Reading an antibody interface, one variant at a time

A tryptophan sits on a loop of the target, with a phenylalanine next in line, offering an antibody two broad rings to hold. The target is an immunoglobulin V-set domain-containing protein from the carpet sharks (Orectolobiformes), and the binder is an antibody Fv. All structures here are computed, and each change in binding reflects how a structure prediction model rates that variant's interface, with nothing measured.

Target: MAAGTALILNHLLLLLWIDQLQALSSKTLLMTGVRGGGVTFPGGPKRNPDSIEWTFRRTAGGDSTNICNWYRNNAVDCTAAYGRRVRLHLNGSLTIQDLRIADSGWYHITIVYGWFDFYKKNIRLQIRGE

Starting design: VH: QVQLQESGPGLVAPSQSLSITCTVSGFSVSKNGFNWVRQPPGKGLEWLGMISPKGRTLYNSALKSRLSISKDNSKSQVFLKMNSLHTDDTARYYCARDTIFYMDYWGQGTTLTVSS VL: DIVLTQSPASLSASVGETVTITCRASGNVFIRLAWYQQKQGKSPQLLVYYARNLADGVPSRFSGSGSGTQYSLKINSLQPDDFGSYYCQHGSEYYATFGGGTKLEIK

Numbering runs sequentially along each chain. Antibody residues are marked heavy or light, and unmarked residues belong to the target.

At the start, CDR-H2 and CDR-H3 gather around the loop bearing Trp115 and Phe116. The light chain spreads over the neighboring strands, touching Tyr71 and Phe118 and forming salt bridges to Glu53, Asp77 and Lys120. Each variant is compared with its parent, the best design so far.

The first variant combines heavy T57G and I100P. Heavy Thr57 in CDR-H2 only grazes Phe116, while heavy Ile100 in CDR-H3 rests against Asp50, Gly114 and Trp115. What happens when one loop gains a glycine and the other a proline?

Prediction: Binding is impaired, and the starting design stays the parent. The model cannot place this variant reliably. Glycine loosens a backbone and proline restricts it, so either could disturb a loop facing the two rings.

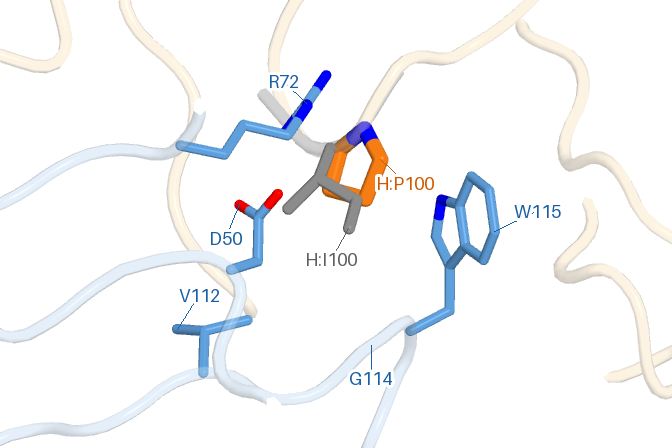
Heavy I100P near Asp50, Gly114 and Trp115, with the variant laid onto the parent's pose (old side chain gray, new one orange, target residues blue). Each close-up shows one of several predicted models, with close polar atoms joined by dashes; the text goes by what most predictions agree on, which may be fewer bonds.

Heavy Arg56 in CDR-H2 lies against Phe116. How does the shorter, neutral side chain of heavy R56Q fare there?

Prediction: Affinity rises, and the substitution is carried forward. Heavy Gln56 still touches Phe116, but the pose shifts: light Asn28 gains a hydrogen bond to Asn66, and light Phe30 meets Glu53. The ring evidently needs no positive partner here, and the benefit may come from how the light chain settles.

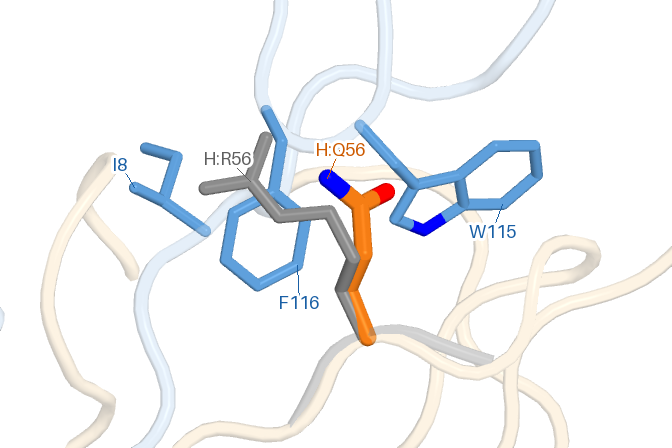
Heavy R56Q beside Trp115 and Phe116, with the earlier binder laid onto the new pose.

In this parent, heavy Ile100 contacts Gly114 and Trp115. What follows if heavy I100G removes its side chain?

Prediction: Affinity falls sharply, with no dependable pose, and the parent stands. As the only substitution, this one bears the responsibility. It probably strips hydrophobic cover from Trp115 and may also leave CDR-H3 too flexible.

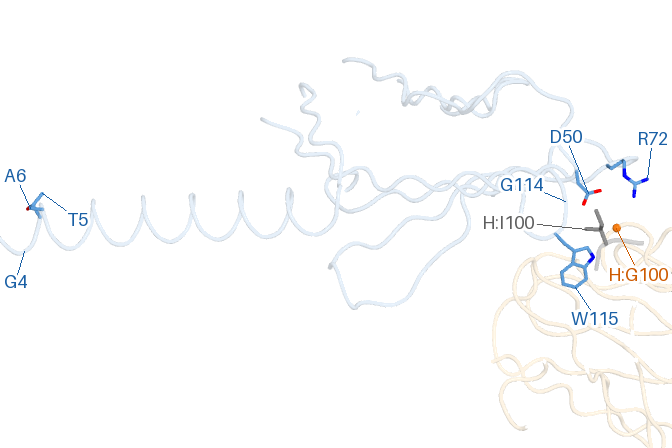
Heavy I100G with Asp50, Gly114 and Trp115.

Heavy Ser52 in CDR-H2 touches both Trp115 and Phe116. Light Glu93 in CDR-L3 leans on Phe118 and forms a salt bridge with Lys120. What do heavy S52A and light E93S do together?

Prediction: The variant is far less likely to bind, by the model, and is set aside with its pose unresolved. Serine cannot replace glutamate's charge, which makes the salt bridge a natural suspect, but the hydroxyl removed from heavy Ser52 could matter too.

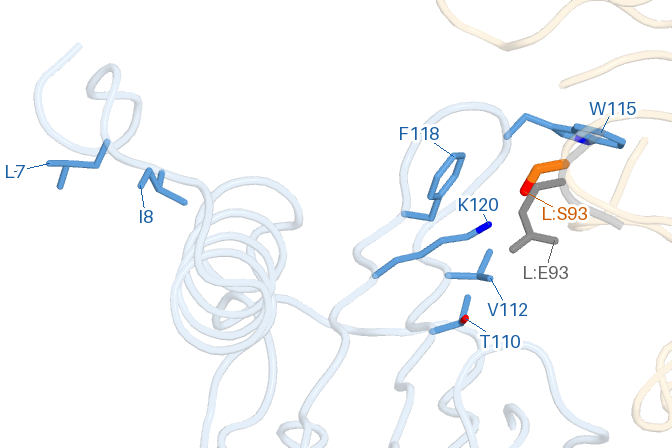
Light E93S near Phe118 and Lys120.

Heavy Phe101 in CDR-H3 sits against Val112, and light Tyr94 in CDR-L3 touches Phe118 while hydrogen bonding to Lys120. Heavy F101L and light Y94D replace both rings. How do a leucine and an aspartate compare?

Prediction: Affinity falls, so the parent is kept. In a shifted pose, heavy Leu101 meets Phe118 instead of Val112, and light Asp94 finds no lasting partner. Light Ile31 and light Tyr50 pick up Asn69 and Ser51 respectively, but CDR-L1 loses its hold on Asn66. Aspartate may be too short to use the charge on Lys120, though either substitution could cause the decline.

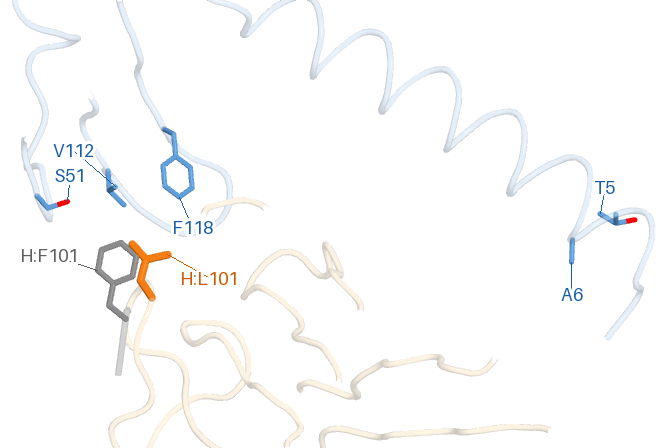
Heavy F101L with Val112 and Phe118.

Back in CDR-H2, heavy Ser52 touches both loop rings and heavy Pro53 touches Trp115. What is the effect of enlarging them with heavy S52T and P53K?

Prediction: The pair impairs binding in the model and is dropped. Heavy Thr52 keeps both rings, but heavy Lys53 makes no steady contact. The pose moves, bringing heavy Leu58 and heavy Phe101 to Trp115, while light Asn28 loses Asn66 and light Phe30 loses Glu53 and Thr55. The compact proline may suit this spot better, and extra heavy chain contacts seem not to offset the losses.

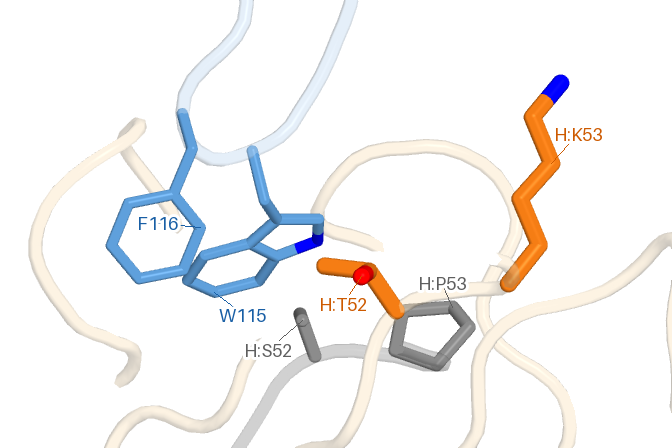
Heavy S52T and P53K beside Trp115 and Phe116.

Heavy Thr57 has only a glancing contact with Phe116, whereas light Arg32 in CDR-L1 forms a salt bridge with Glu53 and lies against Tyr71. What if both become tyrosine, through heavy T57Y and light R32Y?

Prediction: Affinity drops steeply, the model settles on no trustworthy arrangement, and the parent remains. Tyrosine cannot balance the charge of Glu53, a plausible cost, although a bulky ring in CDR-H2 might also interfere.

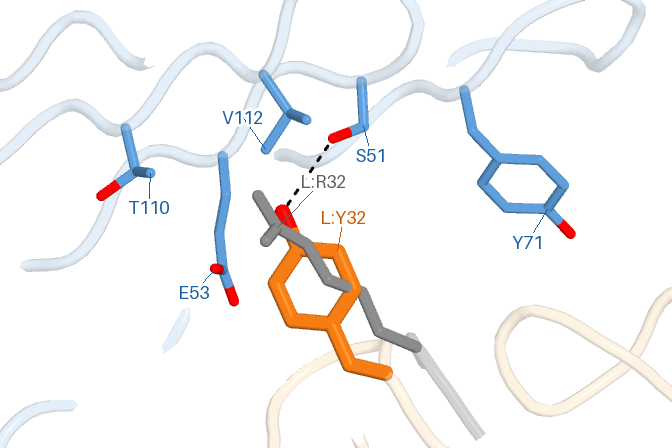
Light R32Y near Glu53 and Tyr71.

Heavy Gln56 rests on Phe116, and light Ser92 in CDR-L3 has no steady contact with the target. How does the model respond to the greasier side chains of heavy Q56V and light S92A?

Prediction: It finds binding much less likely and the placement uncertain, so neither is retained. Valine is shorter and branches near the backbone, which may suit the approach to Phe116 poorly. Light Ser92 could also support its own loop, something target contacts would not reveal.

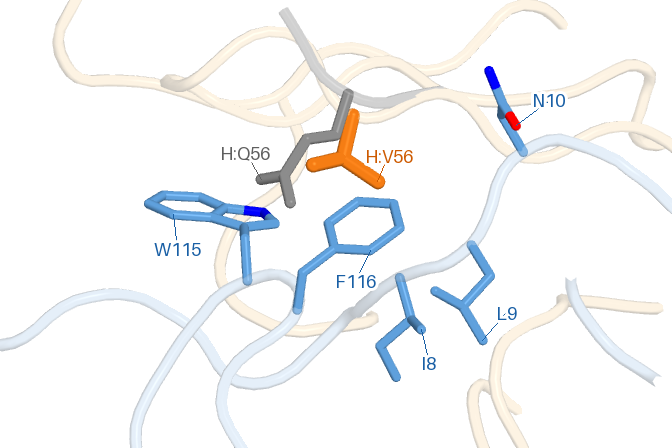
Heavy Q56V near Trp115 and Phe116, with the variant laid onto the parent's pose.

Heavy Q56K puts a positive charge where glutamine meets Phe116, and heavy I100T puts a hydroxyl where isoleucine meets Gly114 and Trp115. Where does this combination lead?

Prediction: Affinity falls a long way, no clear pose emerges, and the parent is unchanged. Threonine keeps isoleucine's branching but offers less nonpolar surface. The lysine may contribute too, since arginine there did less well than glutamine.

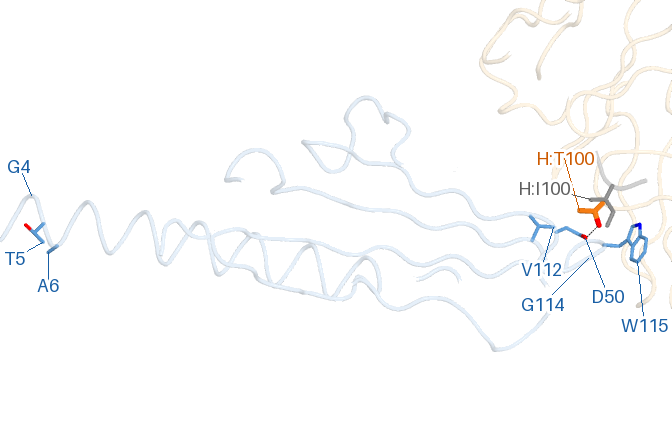
Heavy I100T with Asp50, Gly114 and Trp115.

Heavy I100F, made alone, gives the position facing Gly114 and Trp115 an aromatic ring. How does it compare with isoleucine?

Prediction: Binding is impaired, though less severely than with glycine, and isoleucine stays. Heavy Phe100 keeps both contacts and reaches Asp50 in a shifted pose. Hydrophobic bulk seems useful here, but a large flat ring may fit less comfortably than a compact, branched chain.

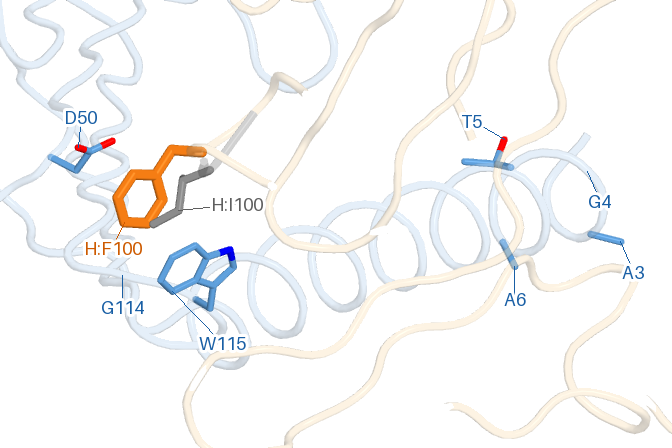
Heavy I100F beside Asp50, Gly114 and Trp115.

Heavy Gly33 in CDR-H1 just brushes Trp115, and light Ser92 has no regular target partner. What comes of heavy G33P with light S92T?

Prediction: The variant is much less likely to bind, by the model, which cannot position it with confidence, and it is discarded. The contacts explain little. Proline might distort the backbone near Trp115, or threonine might crowd CDR-L3.

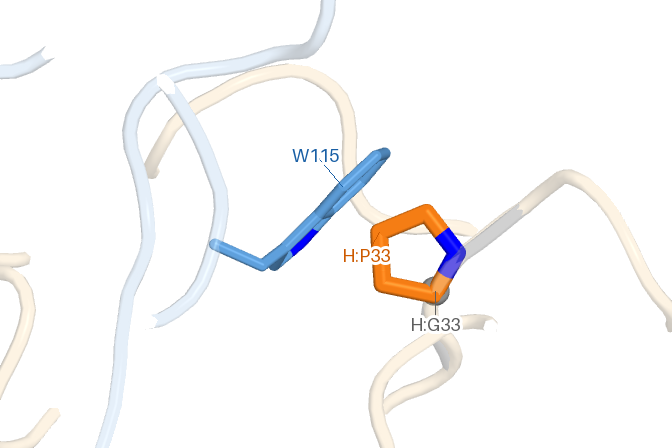
Heavy G33P near Trp115, with the variant laid onto the parent's pose.

Light Ile31 in CDR-L1 lies against Tyr71, and light Arg52 in CDR-L2 now only skims Asp77. What do light I31P and R52K make of this patch?

Prediction: Affinity rises sharply, and this variant becomes the parent. Light Pro31 touches both Asn69 and Tyr71, and light Lys52 forms a salt bridge with Asp77. The pose shifts, and light Phe30 gives up Glu53 and Thr55. Proline may steady the loop while presenting its ring to the tyrosine, but its share cannot be separated from the lysine's.

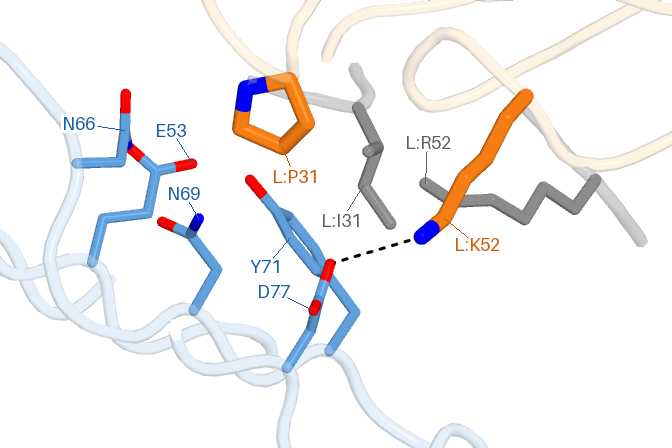
Light I31P and R52K with Asn69, Tyr71 and Asp77.

With light Pro31 against Asn69 and Tyr71, and light Lys52 paired with Asp77, how do the aromatic replacements light P31H and K52Y perform?

Prediction: They greatly impair binding in the model, leaving the pose in doubt, and the parent holds. The variant surrenders both a backbone restraint and a charge pair, and either might account for the result.

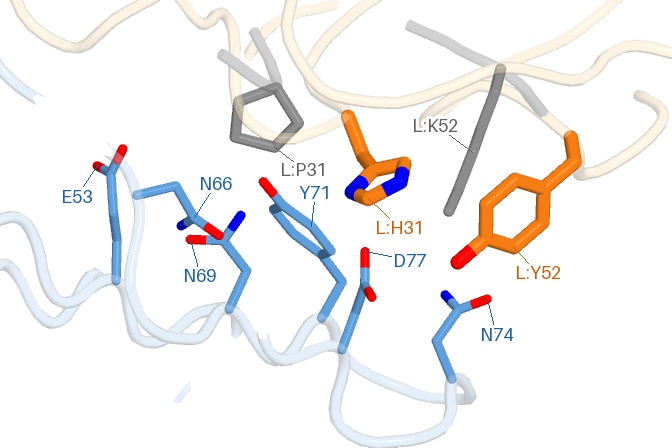
Light P31H and K52Y near Asn69, Tyr71 and Asp77.

Heavy Leu58 in CDR-H2 touches Phe116, and light Tyr50 in CDR-L2 touches Tyr71. What happens when heavy L58A shortens the former and light Y50R makes the latter positive?

Prediction: Affinity rises, and both substitutions pass into the new parent. Heavy Ala58 still reaches Phe116 and light Arg50 still meets Tyr71, while light Pro31 loses Asn69. The contacts offer no clear explanation. Arginine can lie favorably against an aromatic face, and alanine may give Phe116 more room, but neither is tested alone.

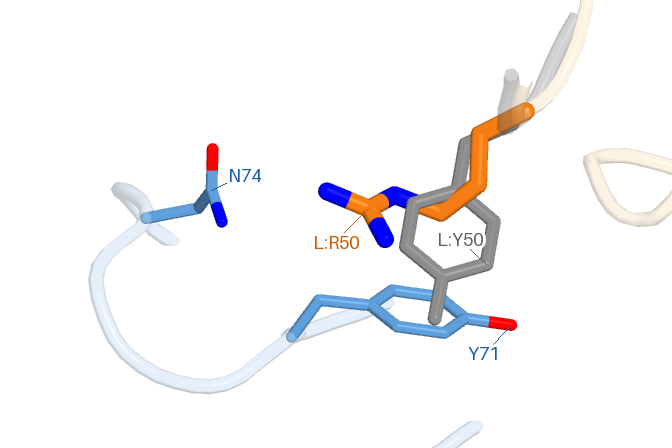
Light Y50R beside Tyr71 and Asn74.

Light Pro31 now rests on Tyr71 alone. What does the long, flexible side chain of light P31K do in its place?

Prediction: Affinity falls steeply, and proline is kept. Light Lys31 still touches Tyr71, but the pose shifts. Heavy Trp47, heavy Ala58 and heavy Asp98 gain contact with Trp115, while heavy Met50 loses Phe116 and heavy Ser52 loses both rings. This suggests that the compact, rigid proline helps orient the whole Fv, including the heavy chain.

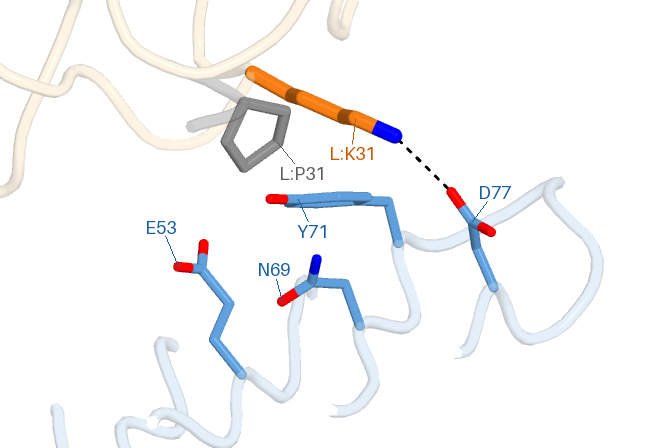
Light P31K near Asn69 and Tyr71.

The best design overall carries heavy R56Q and L58A with light I31P, Y50R and R52K. It is predicted to bind far better than the starting design, and the model is confident of its interface.

Final design: VH: QVQLQESGPGLVAPSQSLSITCTVSGFSVSKNGFNWVRQPPGKGLEWLGMISPKGQTAYNSALKSRLSISKDNSKSQVFLKMNSLHTDDTARYYCARDTIFYMDYWGQGTTLTVSS VL: DIVLTQSPASLSASVGETVTITCRASGNVFPRLAWYQQKQGKSPQLLVYRAKNLADGVPSRFSGSGSGTQYSLKINSLQPDDFGSYYCQHGSEYYATFGGGTKLEIK

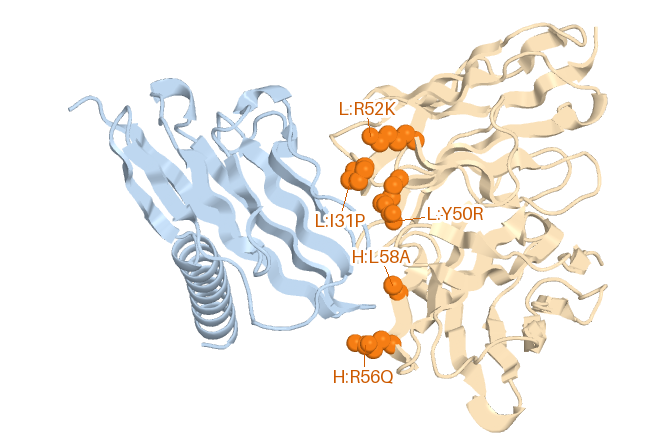
The whole final complex, with the target pale blue, the binder pale orange and side chains that differ from the start as orange spheres.

What does this target want from a binder? The predictions favor close, mostly compact side chains around Trp115 and Phe116. Heavy Met50, heavy Ser52 and heavy Pro53 line this loop, heavy Asp98 hydrogen bonds to Trp115, and heavy Gln56 and heavy Ala58 meet Phe116, where glutamine does better than arginine. Heavy position 100 prefers isoleucine, a medium hydrophobic side chain, over glycine or phenylalanine, and heavy Phe101 covers Val112.

On the strands, the model favors light Pro31 and light Arg50 against Tyr71, with light Asn28 and the backbone of light Phe30 hydrogen bonding to Asn66. Opposite charges meet where light Arg32 faces Glu53 and light Glu93 faces Lys120, and light Tyr94 supplies a ring for Phe118. Light Lys52 is retained, but its salt bridge to Asp77 is not among the final contacts, so its role is less certain.

The predictions argue most directly against emptying or enlarging heavy position 100 and against lysine at light position 31. Removing the charged partners of Glu53 or Lys120 also looks risky, though that evidence comes only from paired substitutions.